A lysine on one helix stands out in this site, where most of the other charged side chains are acidic. It belongs to the C-terminal domain of glutathione S-transferase AN1595 from Emericella nidulans. The binder is an antibody Fv, its heavy (HC) and light (LC) chains each numbered sequentially. All structures and binding effects here are model predictions, and experiments might disagree.

Target: SSLDFVQIIRWISFTNTDVVTRMASWVRPLIGYTPYSKEEVLKAQQQTTQAIGVFEDSLRDRKYLVGDRLTLADIMCVSLVSFGFAQIFDKEWREAFPYFSGWYMMVMHLPIMKAVVEEVPFVEEGLPNAPP

Starting Fv: VH: QVQLQESGAEVMKPGASVKISCKATGYSLANYWVEWMKQRPGGGLEYIGEILAKNGETYYNEKFKGKATFTADTSSNTAYMQLSSLTSEDSAVYYCAREKLVPNYWGQGTTLTVSS VL: DIELTQSPATLSVTPGDSVSLSCRASQSIERSLHWYQQKSHEPPRLLIKYAKIRQSGIPSRFSGSGSGTDFTLSINSVETEDFGMYFCGQYVSLITTFGGGTKLEIK

Modelled complex:
């Protein structure tokens, strides 16, 4: 529907602008691409965690981001956040976000995604909040 | 599995110094900030400061500069807080806590009594 | 510094009651408000982080809500092990601050 299309665009835009940017601000100082500052990494962690909370709230009562079926929102958003699951969304972090993490694994393991993804990122221990 | 074990209760005289330890098990202290908090009887929690054992980087609440000094030893997986020039105002329970996003695991507390 | 004001100072309830504890920040901290439980003679235990997110192992009867300056911890059907102190804390900057606490006690 037209409402579904609007929601798909909103999810993709939100993820690309609010989540990806914050994940990058979290990771870059930890791998030496920008100077390390505990305060700046802490801010990025808090902002990322708050943004992922939007996913967690929405996915508590639903399988997919929009409606009751796979849409471009799921495909695009799961791809955008996979960087986080490779680097910083580690086991302890994921325990606080079971619906988001469950959605990520479910979508990444669908046949359409398996055709293009060899290994699904799912880090055990993420980058520590410490200089490189 | 993650645990922080603090040193035992201390009874001290005014003017003395004390060193409280915080031993981590179940994780490596090197990569996590350790926060220190003060709690007076019947009172709330007060942030003292924090240390990163990997490089010795510290932050202190201005109120506690000159009172508290943090060190850490990655080989023993232990953080330390030294309190100097003790007064009755320093009588409290002192906690260490591991920070992962927020303080999420806390030591059992060290009771300090300063008799004047 | 950000001040956190908790109310009420004391809640007297019977096991089975449902309760709400309030924490108000002196300026907006978005969702960066965390809740701790402290039982008698025990260290604080993290219950809720980022206003709404339960820490692993915390029973579902605990829930958090709010954003900005006004936050609530709710306990549905209080159990005898829930009595004790509850603190809110914020970590928006390096200087951590805590509320004065709410004592949950048996009526």
């Amino acid at each position: 529907s037209s409402l579904d299309f609007v929601q798909i665009i909103r999810w993709i835009s939100f993820t690309n602008t609010d989540v990806v940017t914050r994940m990058a601000s979290w990771v870059r100082p930890l791998i030496g691409y920008t100077p390390y500052s505990k305060e700046e990494v802490l801010k990025a962690q808090q902002q990322t965690t708050q943004a992922i909370g939007v996913f967690e709230d929405s996915l508590r009562d639903r399988k997919y981001l929009v409606g009751d079926r796979l849409t471009l929102a799921d495909i695009m958003c799961v791809s955008l956040v996979s960087f986080g699951f490779a680097q910083i969304f580690d086991k302890e972090w994921r325990e606080a976000f079971p619906y988001f993490s469950g959605w990520y694994m479910m979508v990444m393991h669908l046949p359409i995604m398996k055709a293009v993804v060899e290994e699904v990122p799912f880090v055990e221990e993420g980058l520590p909040n410490a200089p490189p | 599995q993650v645990q922080l074990q603090e040193s035992g209760a201390e009874v001290m005289k005014p003017g003395a110094s004390v060193k409280i330890s915080c031993k981590a098990t179940g994780y490596s202290l090197a990569n996590y900030w350790v926060e220190w908090m003060k709690q007076r009887p019947g009172g709330g929690l007060e942030y003292i400061g924090e240390i990163l054992a990997k490089n010795g980087e510290t932050y202190y609440n201005e109120k506690f500069k000159g009172k508290a000094t943090f060190t850490a030893d990655t080989s023993s997986n232990t953080a330390y807080m030294q309190l100097s020039s003790l007064t009755s105002e320093d009588s409290a329970v002192y906690y260490c806590a591991r920070e992962k996003l927020v303080p999420n695991y806390w030591g059992q507390g060290t009771t300090l009594t300063v008799s004047s | 510094d950000i001040e956190l004001t908790q109310s009420p100072a004391t809640l007297s309830v019977t096991p089975g009651d449902s309760v709400s504890l309030s924490c108000r920040a002196s300026q907006s901290i978005e969702r960066s408000l965390h809740w701790y439980q402290q039982k008698s003679h025990e260290p604080p235990r993290l219950l809720i982080k980022y206003a709404k997110i339960r820490q692993s192992g915390i029973p579902s009867r605990f829930s958090g809500s709010g954003s900005g300056t006004d936050f609530t911890l709710s306990i549905n059907s209080v159990e005898t092990e829930d009595f004790g102190m509850y603190f809110c804390g914020q970590y928006v900057s390096l200087i951590t601050t805590f509320g004065g606490g709410t004592k949950l006690e048996i009526k």

That lysine, Lys38, meets HC Trp33, Glu50, Tyr59 and Glu99. Residues without a chain label are the target's. Each mutant is built on and compared with the reference, the best design so far.

## Mutant 1: HC 57, LC 54 and 93

HC Glu57Asp + LC Arg54Ser + LC Ser93Arg leaves computed binding about level. LC Arg93 makes a salt bridge with Glu39, which the serine only grazed, while LC Tyr50 loses Gln46. The other two positions are peripheral before and after. The new charge pair brings no net benefit in this combination, so the starting Fv remains the reference.

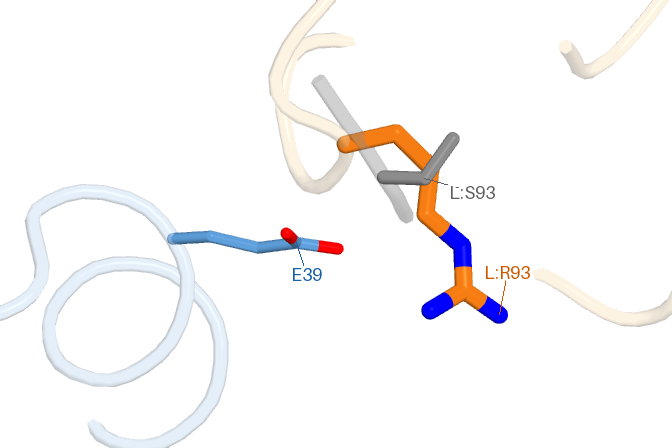
LC Ser93Arg beside Glu39, with the old side chain gray, the new one orange and the target blue. Dashes in these pictures mark polar contacts in a single prediction; a bond that most other predictions lack is treated as absent in the text.

## Mutant 2: LC 53

LC Ile53Thr is predicted to strengthen binding. The isoleucine lay against Ala96 and Phe97; threonine gives up Phe97, keeps Ala96 and hydrogen-bonds to its backbone. A small, branched side chain with a hydroxyl seems to suit this spot, since it can both pack and satisfy an exposed backbone group. Other contacts shift too, with HC Leu101 reaching Trp93. This becomes the reference.

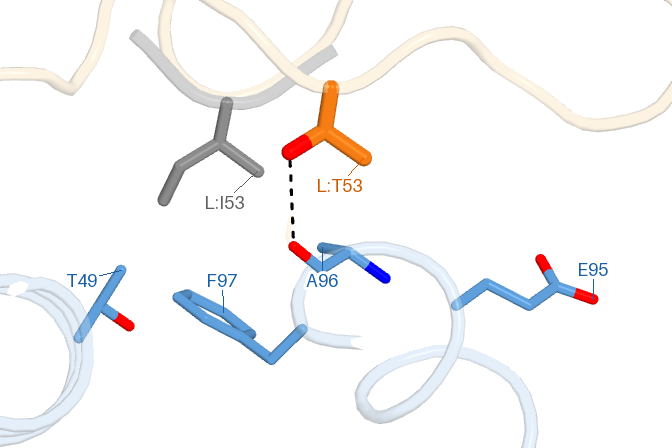
LC Ile53Thr with Thr49, Glu95, Ala96 and Phe97.

## Mutant 3: HC 33, 50 and 57

With HC Trp33Glu + HC Glu50Lys + HC Glu57Tyr, computed binding falls steeply. The model cannot place the complex reliably, so only the old contacts can guide us. HC Trp33 covered Lys38 and hydrogen-bonded to Tyr36 and the Asn129 backbone, while HC Glu50 paired with Lys38. Removing the ring and reversing that charge plausibly dismantles the lysine's pocket, though neither is tested alone. The reference stands.

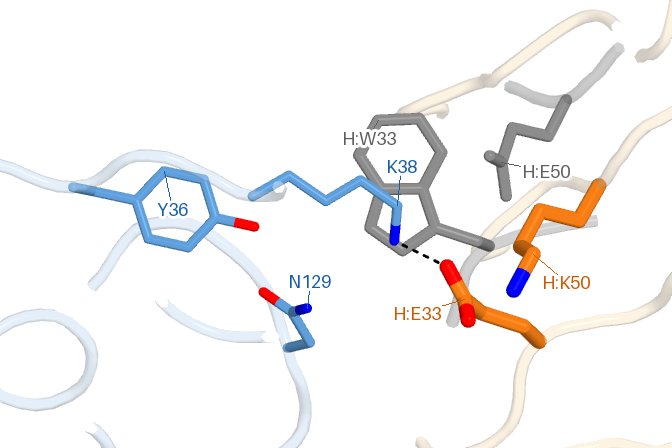
HC Trp33Glu and HC Glu50Lys with Tyr36, Lys38 and Asn129.

## Mutant 4: HC 101, LC 53 and 94

HC Leu101Phe + LC Thr53Ile + LC Leu94Ile is about as likely to bind as the reference, by the model. HC Phe101 keeps Trp26 and Gln45 and trades Trp93 for Leu42 and Asn129, and LC 94 shifts from Lys38 to Glu39. Restoring LC Ile53 removes the hydrogen bond to Ala96, and HC Lys100 loses its salt bridges to Glu92 and Glu125. Gains and losses may cancel, and nothing is carried forward.

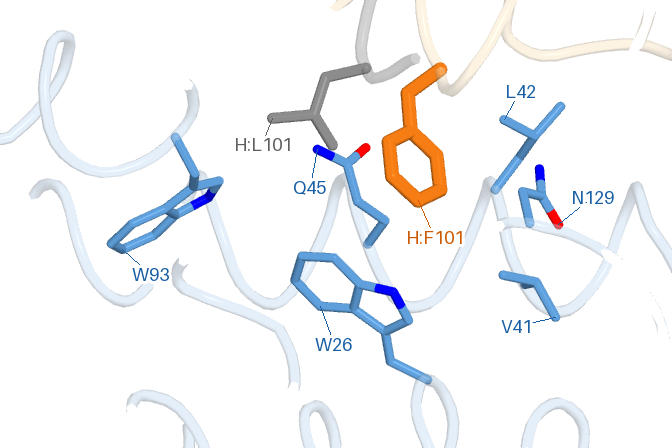
HC Leu101Phe among Trp26, Val41, Leu42, Gln45, Trp93 and Asn129.

## Mutant 5: LC 32

Computed binding goes down with LC Ser32Leu. The serine hydrogen-bonded to Gln46; leucine can only rest against it, and the LC Ile29 backbone loses its bond to the same glutamine. The amide of Gln46 probably prefers a small polar neighbor, and the serine stays.

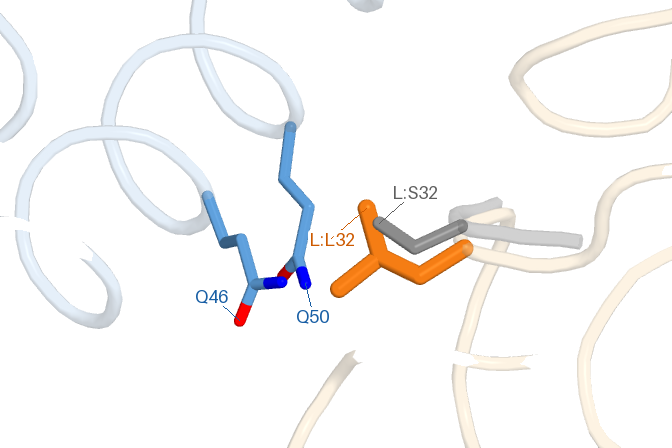
LC Ser32Leu with Gln46 and Gln50.

## Mutant 6: HC 101 and LC 94

HC Leu101Phe + LC Leu94Ile makes the Fv more likely to bind, by the model. The phenyl ring spreads over Trp26, Val41, Leu42, Gln45 and Asn129, a partly hydrophobic patch that seems able to take more than a leucine. LC Ile94 keeps Lys38 and adds Glu39. Either substitution could be responsible, and both enter the reference. This mutant differs from mutant 4 only in retaining LC Thr53, which again favors threonine there.

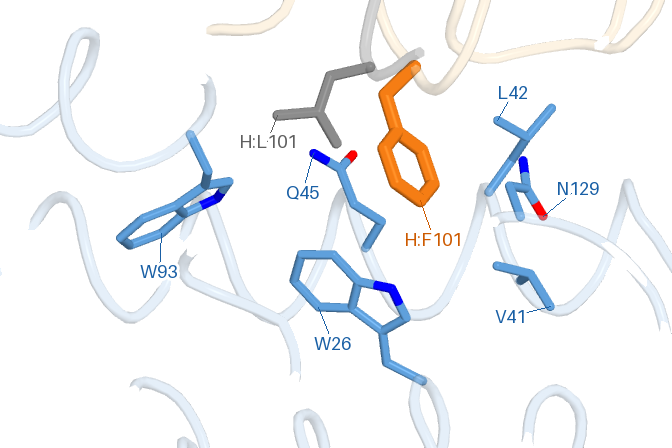
HC Leu101Phe with Trp26, Val41, Leu42, Gln45, Trp93 and Asn129.

## Mutant 7: HC 32, 52 and 102

Computed binding goes up with HC Tyr32Gln + HC Leu52Gly + HC Val102Phe. The substituted side chains hardly explain it: HC 32 loses its hydrogen bond to Glu125, HC 52 leaves Ala130 and Pro131, and HC 102 has no lasting target contact in either form.

Their neighbors do gain. HC Asn31 forms a main-chain hydrogen bond with Asn129, HC Lys54 meets Ala130, and HC Asn55 meets Pro131. Perhaps less bulk lets the target's C-terminal loop settle closer. All three substitutions are carried forward, their separate roles unknown.

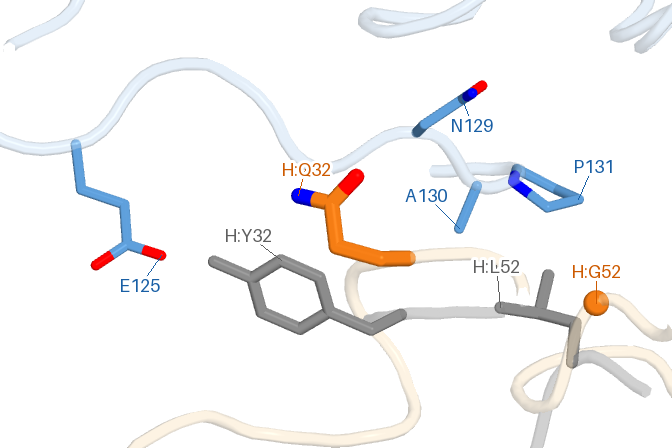
HC Leu52Gly and HC Tyr32Gln near Glu125, Asn129, Ala130 and Pro131.

## Mutant 8: LC 94

LC Ile94Gly is predicted to weaken binding. Isoleucine lay along Lys38 and Glu39, whereas glycine only brushes Leu42. Even charged side chains have aliphatic stems, and uncovering these is a likely cost, perhaps along with a looser loop. The isoleucine is retained.

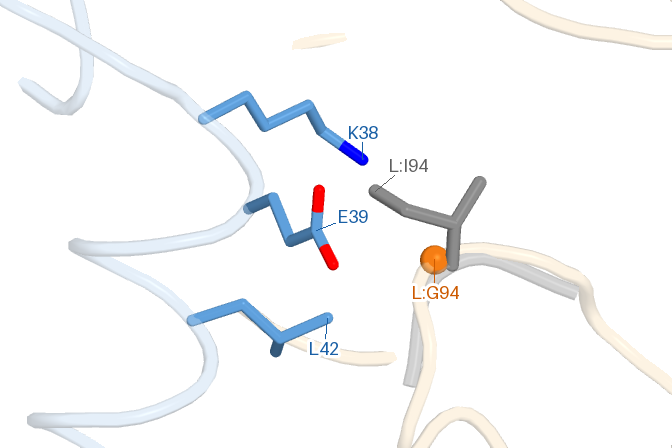
LC Ile94Gly with Lys38, Glu39 and Leu42.

## Mutant 9: LC 52, 53 and 91

The model finds LC Lys52His + LC Thr53Ile + LC Tyr91Asp less likely to bind. LC Tyr91 hydrogen-bonded to Lys38 and leaned on Leu42. Aspartate keeps only the backbone bond to Gln46 and, despite its charge, does not pair with the lysine, presumably being too short. LC 52 stays marginal, but LC Ile53 again forfeits the Ala96 hydrogen bond, so the tyrosine's share is uncertain. The reference is unchanged.

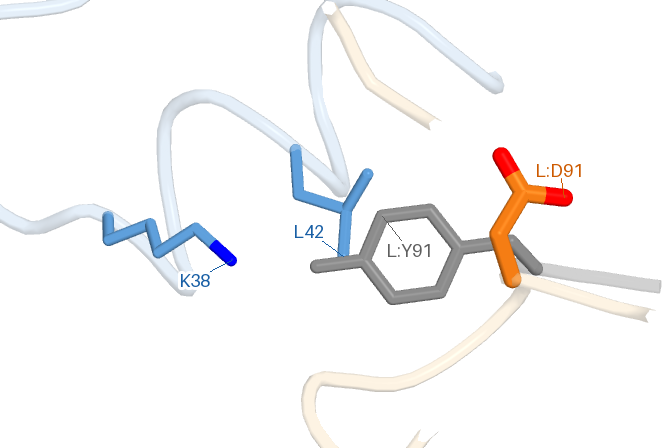
LC Tyr91Asp with Lys38 and Leu42.

## Mutant 10: HC 104, LC 31 and 91

HC Asn104Arg + LC Arg31Tyr + LC Tyr91Arg lowers computed binding. HC Arg104 gains a salt bridge to Glu92. However, LC Arg31 had paired with Asp57 and both touched Gly53 and bonded to its backbone, and tyrosine only skims Gln50 and Asp57. LC Arg91 still reaches Leu42 but puts a positive charge beside Lys38. These changes may outweigh the new bridge, and the mutant is set aside.

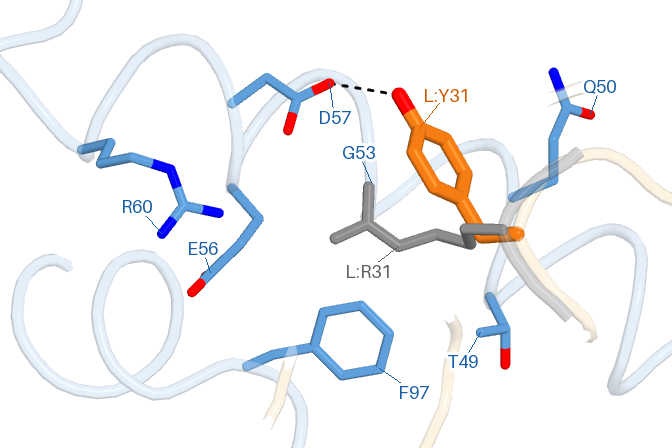
LC Arg31Tyr facing Gln50, Gly53, Asp57 and their neighbors.

## Mutant 11: HC 33, LC 31 and 53

HC Trp33Glu + LC Arg31Phe + LC Thr53Tyr is predicted to weaken binding greatly. HC Glu33 forms a salt bridge with Lys38, but the tryptophan's bonds to Tyr36 and Asn129 disappear, and HC Asn31 and Lys54 lose contacts with the C-terminal loop. LC Phe31 abandons Gly53 and Asp57, while LC Tyr53 regains Phe97 without bonding to Ala96.

Both mutants carrying HC Glu33 fare very poorly, suggesting that charge cannot replace the indole, although other substitutions accompany it each time. None of the three is kept.

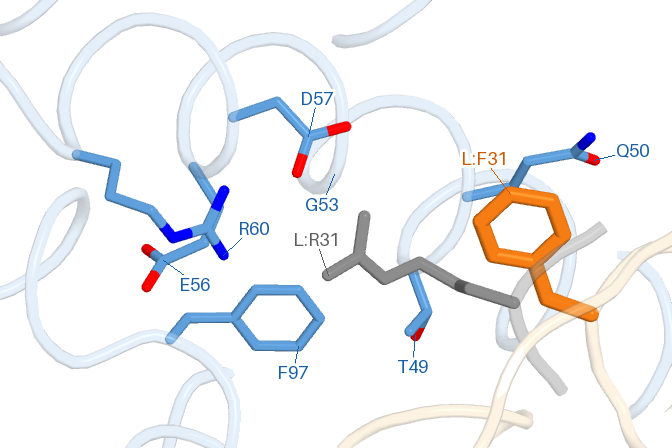
LC Arg31Phe with Gln50, Gly53, Asp57 and nearby residues.

## Mutant 12: HC 31 and LC 93

Computed binding hardly moves with HC Asn31Lys + LC Ser93Asp. The lysine preserves the Pro128 contact and the main-chain bond to Asn129, and adds a salt bridge to Glu125. LC 93 only grazes Leu42 either way. The bridge may be too exposed to water to pay, and the reference holds.

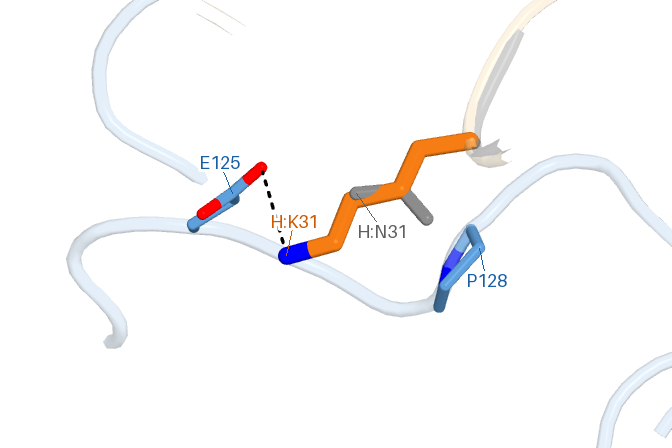
HC Asn31Lys with Glu125 and Pro128.

## Mutant 13: LC 31

LC Arg31Ile has little predicted effect on binding. Isoleucine gives up Gly53 and Asp57 and settles against Gln50 and Phe97. Nonpolar packing apparently compensates, so losing the arginine's salt bridge need not explain mutants 10 and 11. With no gain, the arginine remains.

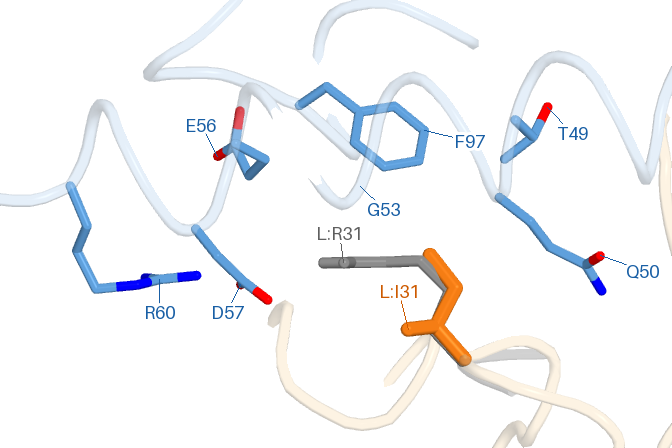
LC Arg31Ile with Gln50, Gly53, Asp57, Phe97 and their neighbors.

## Mutant 14: HC 31 and LC 93

By the model, HC Asn31Ser + LC Ser93Asp is neither more nor less likely to bind. Serine, like asparagine and lysine, touches Pro128 and keeps the main-chain bond to Asn129, so HC 31 seems to work mostly through its backbone. LC Asp93 is again peripheral. The reference stays.

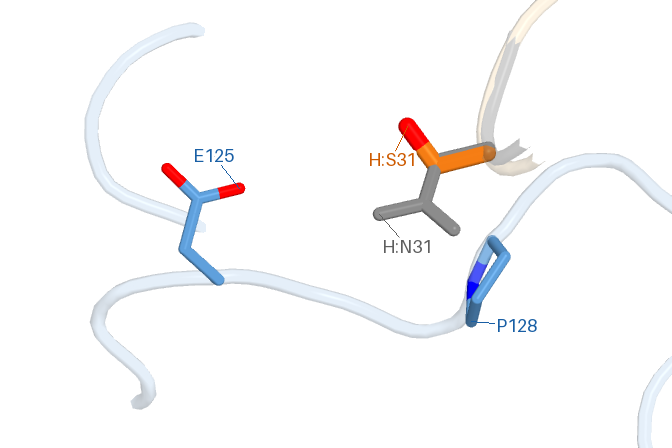
HC Asn31Ser with Glu125 and Pro128.

## Mutant 15: HC 57 and LC 31

Computed binding drops sharply with HC Glu57Ile + LC Arg31Val. Valine loses the arginine's contacts and only skims Gln46 and Gln50, without the packing that isoleucine found. HC Ile57 lands on Pro131, where glutamate had merely brushed Tyr36. Meanwhile HC Asn31 lets go of Pro128 and Asn129, and HC Trp33 loses its bond to Tyr36. The new contact may displace the target's loop, but the two substitutions cannot be separated, and neither is adopted.

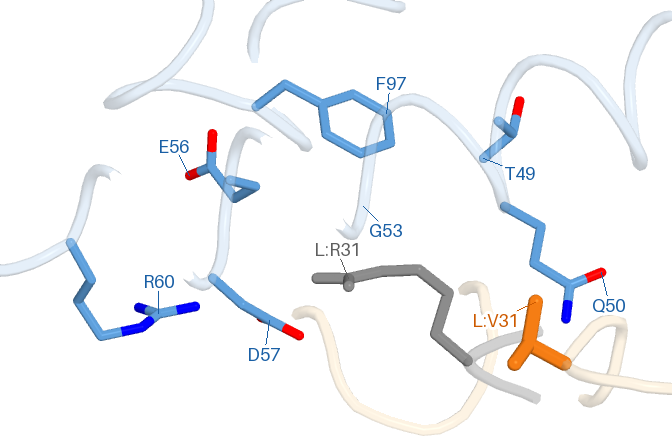
LC Arg31Val with Gln50, Gly53, Asp57 and surrounding residues.

## What the predictions favor

The best design is mutant 7, carrying HC Tyr32Gln + HC Leu52Gly + HC Leu101Phe + HC Val102Phe + LC Ile53Thr + LC Leu94Ile. It is predicted to bind far more strongly than the starting Fv, with a confidently modelled interface.

Final Fv: VH: QVQLQESGAEVMKPGASVKISCKATGYSLANQWVEWMKQRPGGGLEYIGEIGAKNGETYYNEKFKGKATFTADTSSNTAYMQLSSLTSEDSAVYYCAREKFFPNYWGQGTTLTVSS VL: DIELTQSPATLSVTPGDSVSLSCRASQSIERSLHWYQQKSHEPPRLLIKYAKTRQSGIPSRFSGSGSGTDFTLSINSVETEDFGMYFCGQYVSIITTFGGGTKLEIK

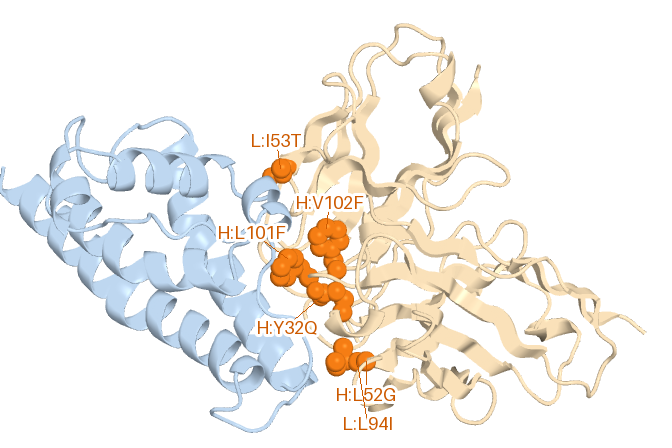
The final complex, with the target pale blue, the Fv pale orange and side chains that differ from the start as orange spheres.

The predictions favor enclosing Lys38 with acids at HC 50 and 99, aromatics at HC 33, HC 59 and LC 91, and an aliphatic side chain at LC 94. They favor threonine at LC 53 for the Ala96 backbone and a small polar residue at LC 32 for Gln46. Phenylalanine at HC 101 suits the Trp26 patch, at least alongside LC Ile94, and trimming HC 32 and 52 may make room for the C-terminal loop. HC Arg98 and Lys100 meet the acidic Asp90 and Glu92 region, though neither was varied.

HC 31 and LC 93 appear tolerant, and LC 31 accepts arginine or isoleucine. Added salt bridges never improved computed binding in the combinations tried. The predictions argue against placing positive charge beside Lys38, stripping its aromatic or aliphatic cover, and replacing the hydroxyls at LC 32 and 53 with nonpolar bulk.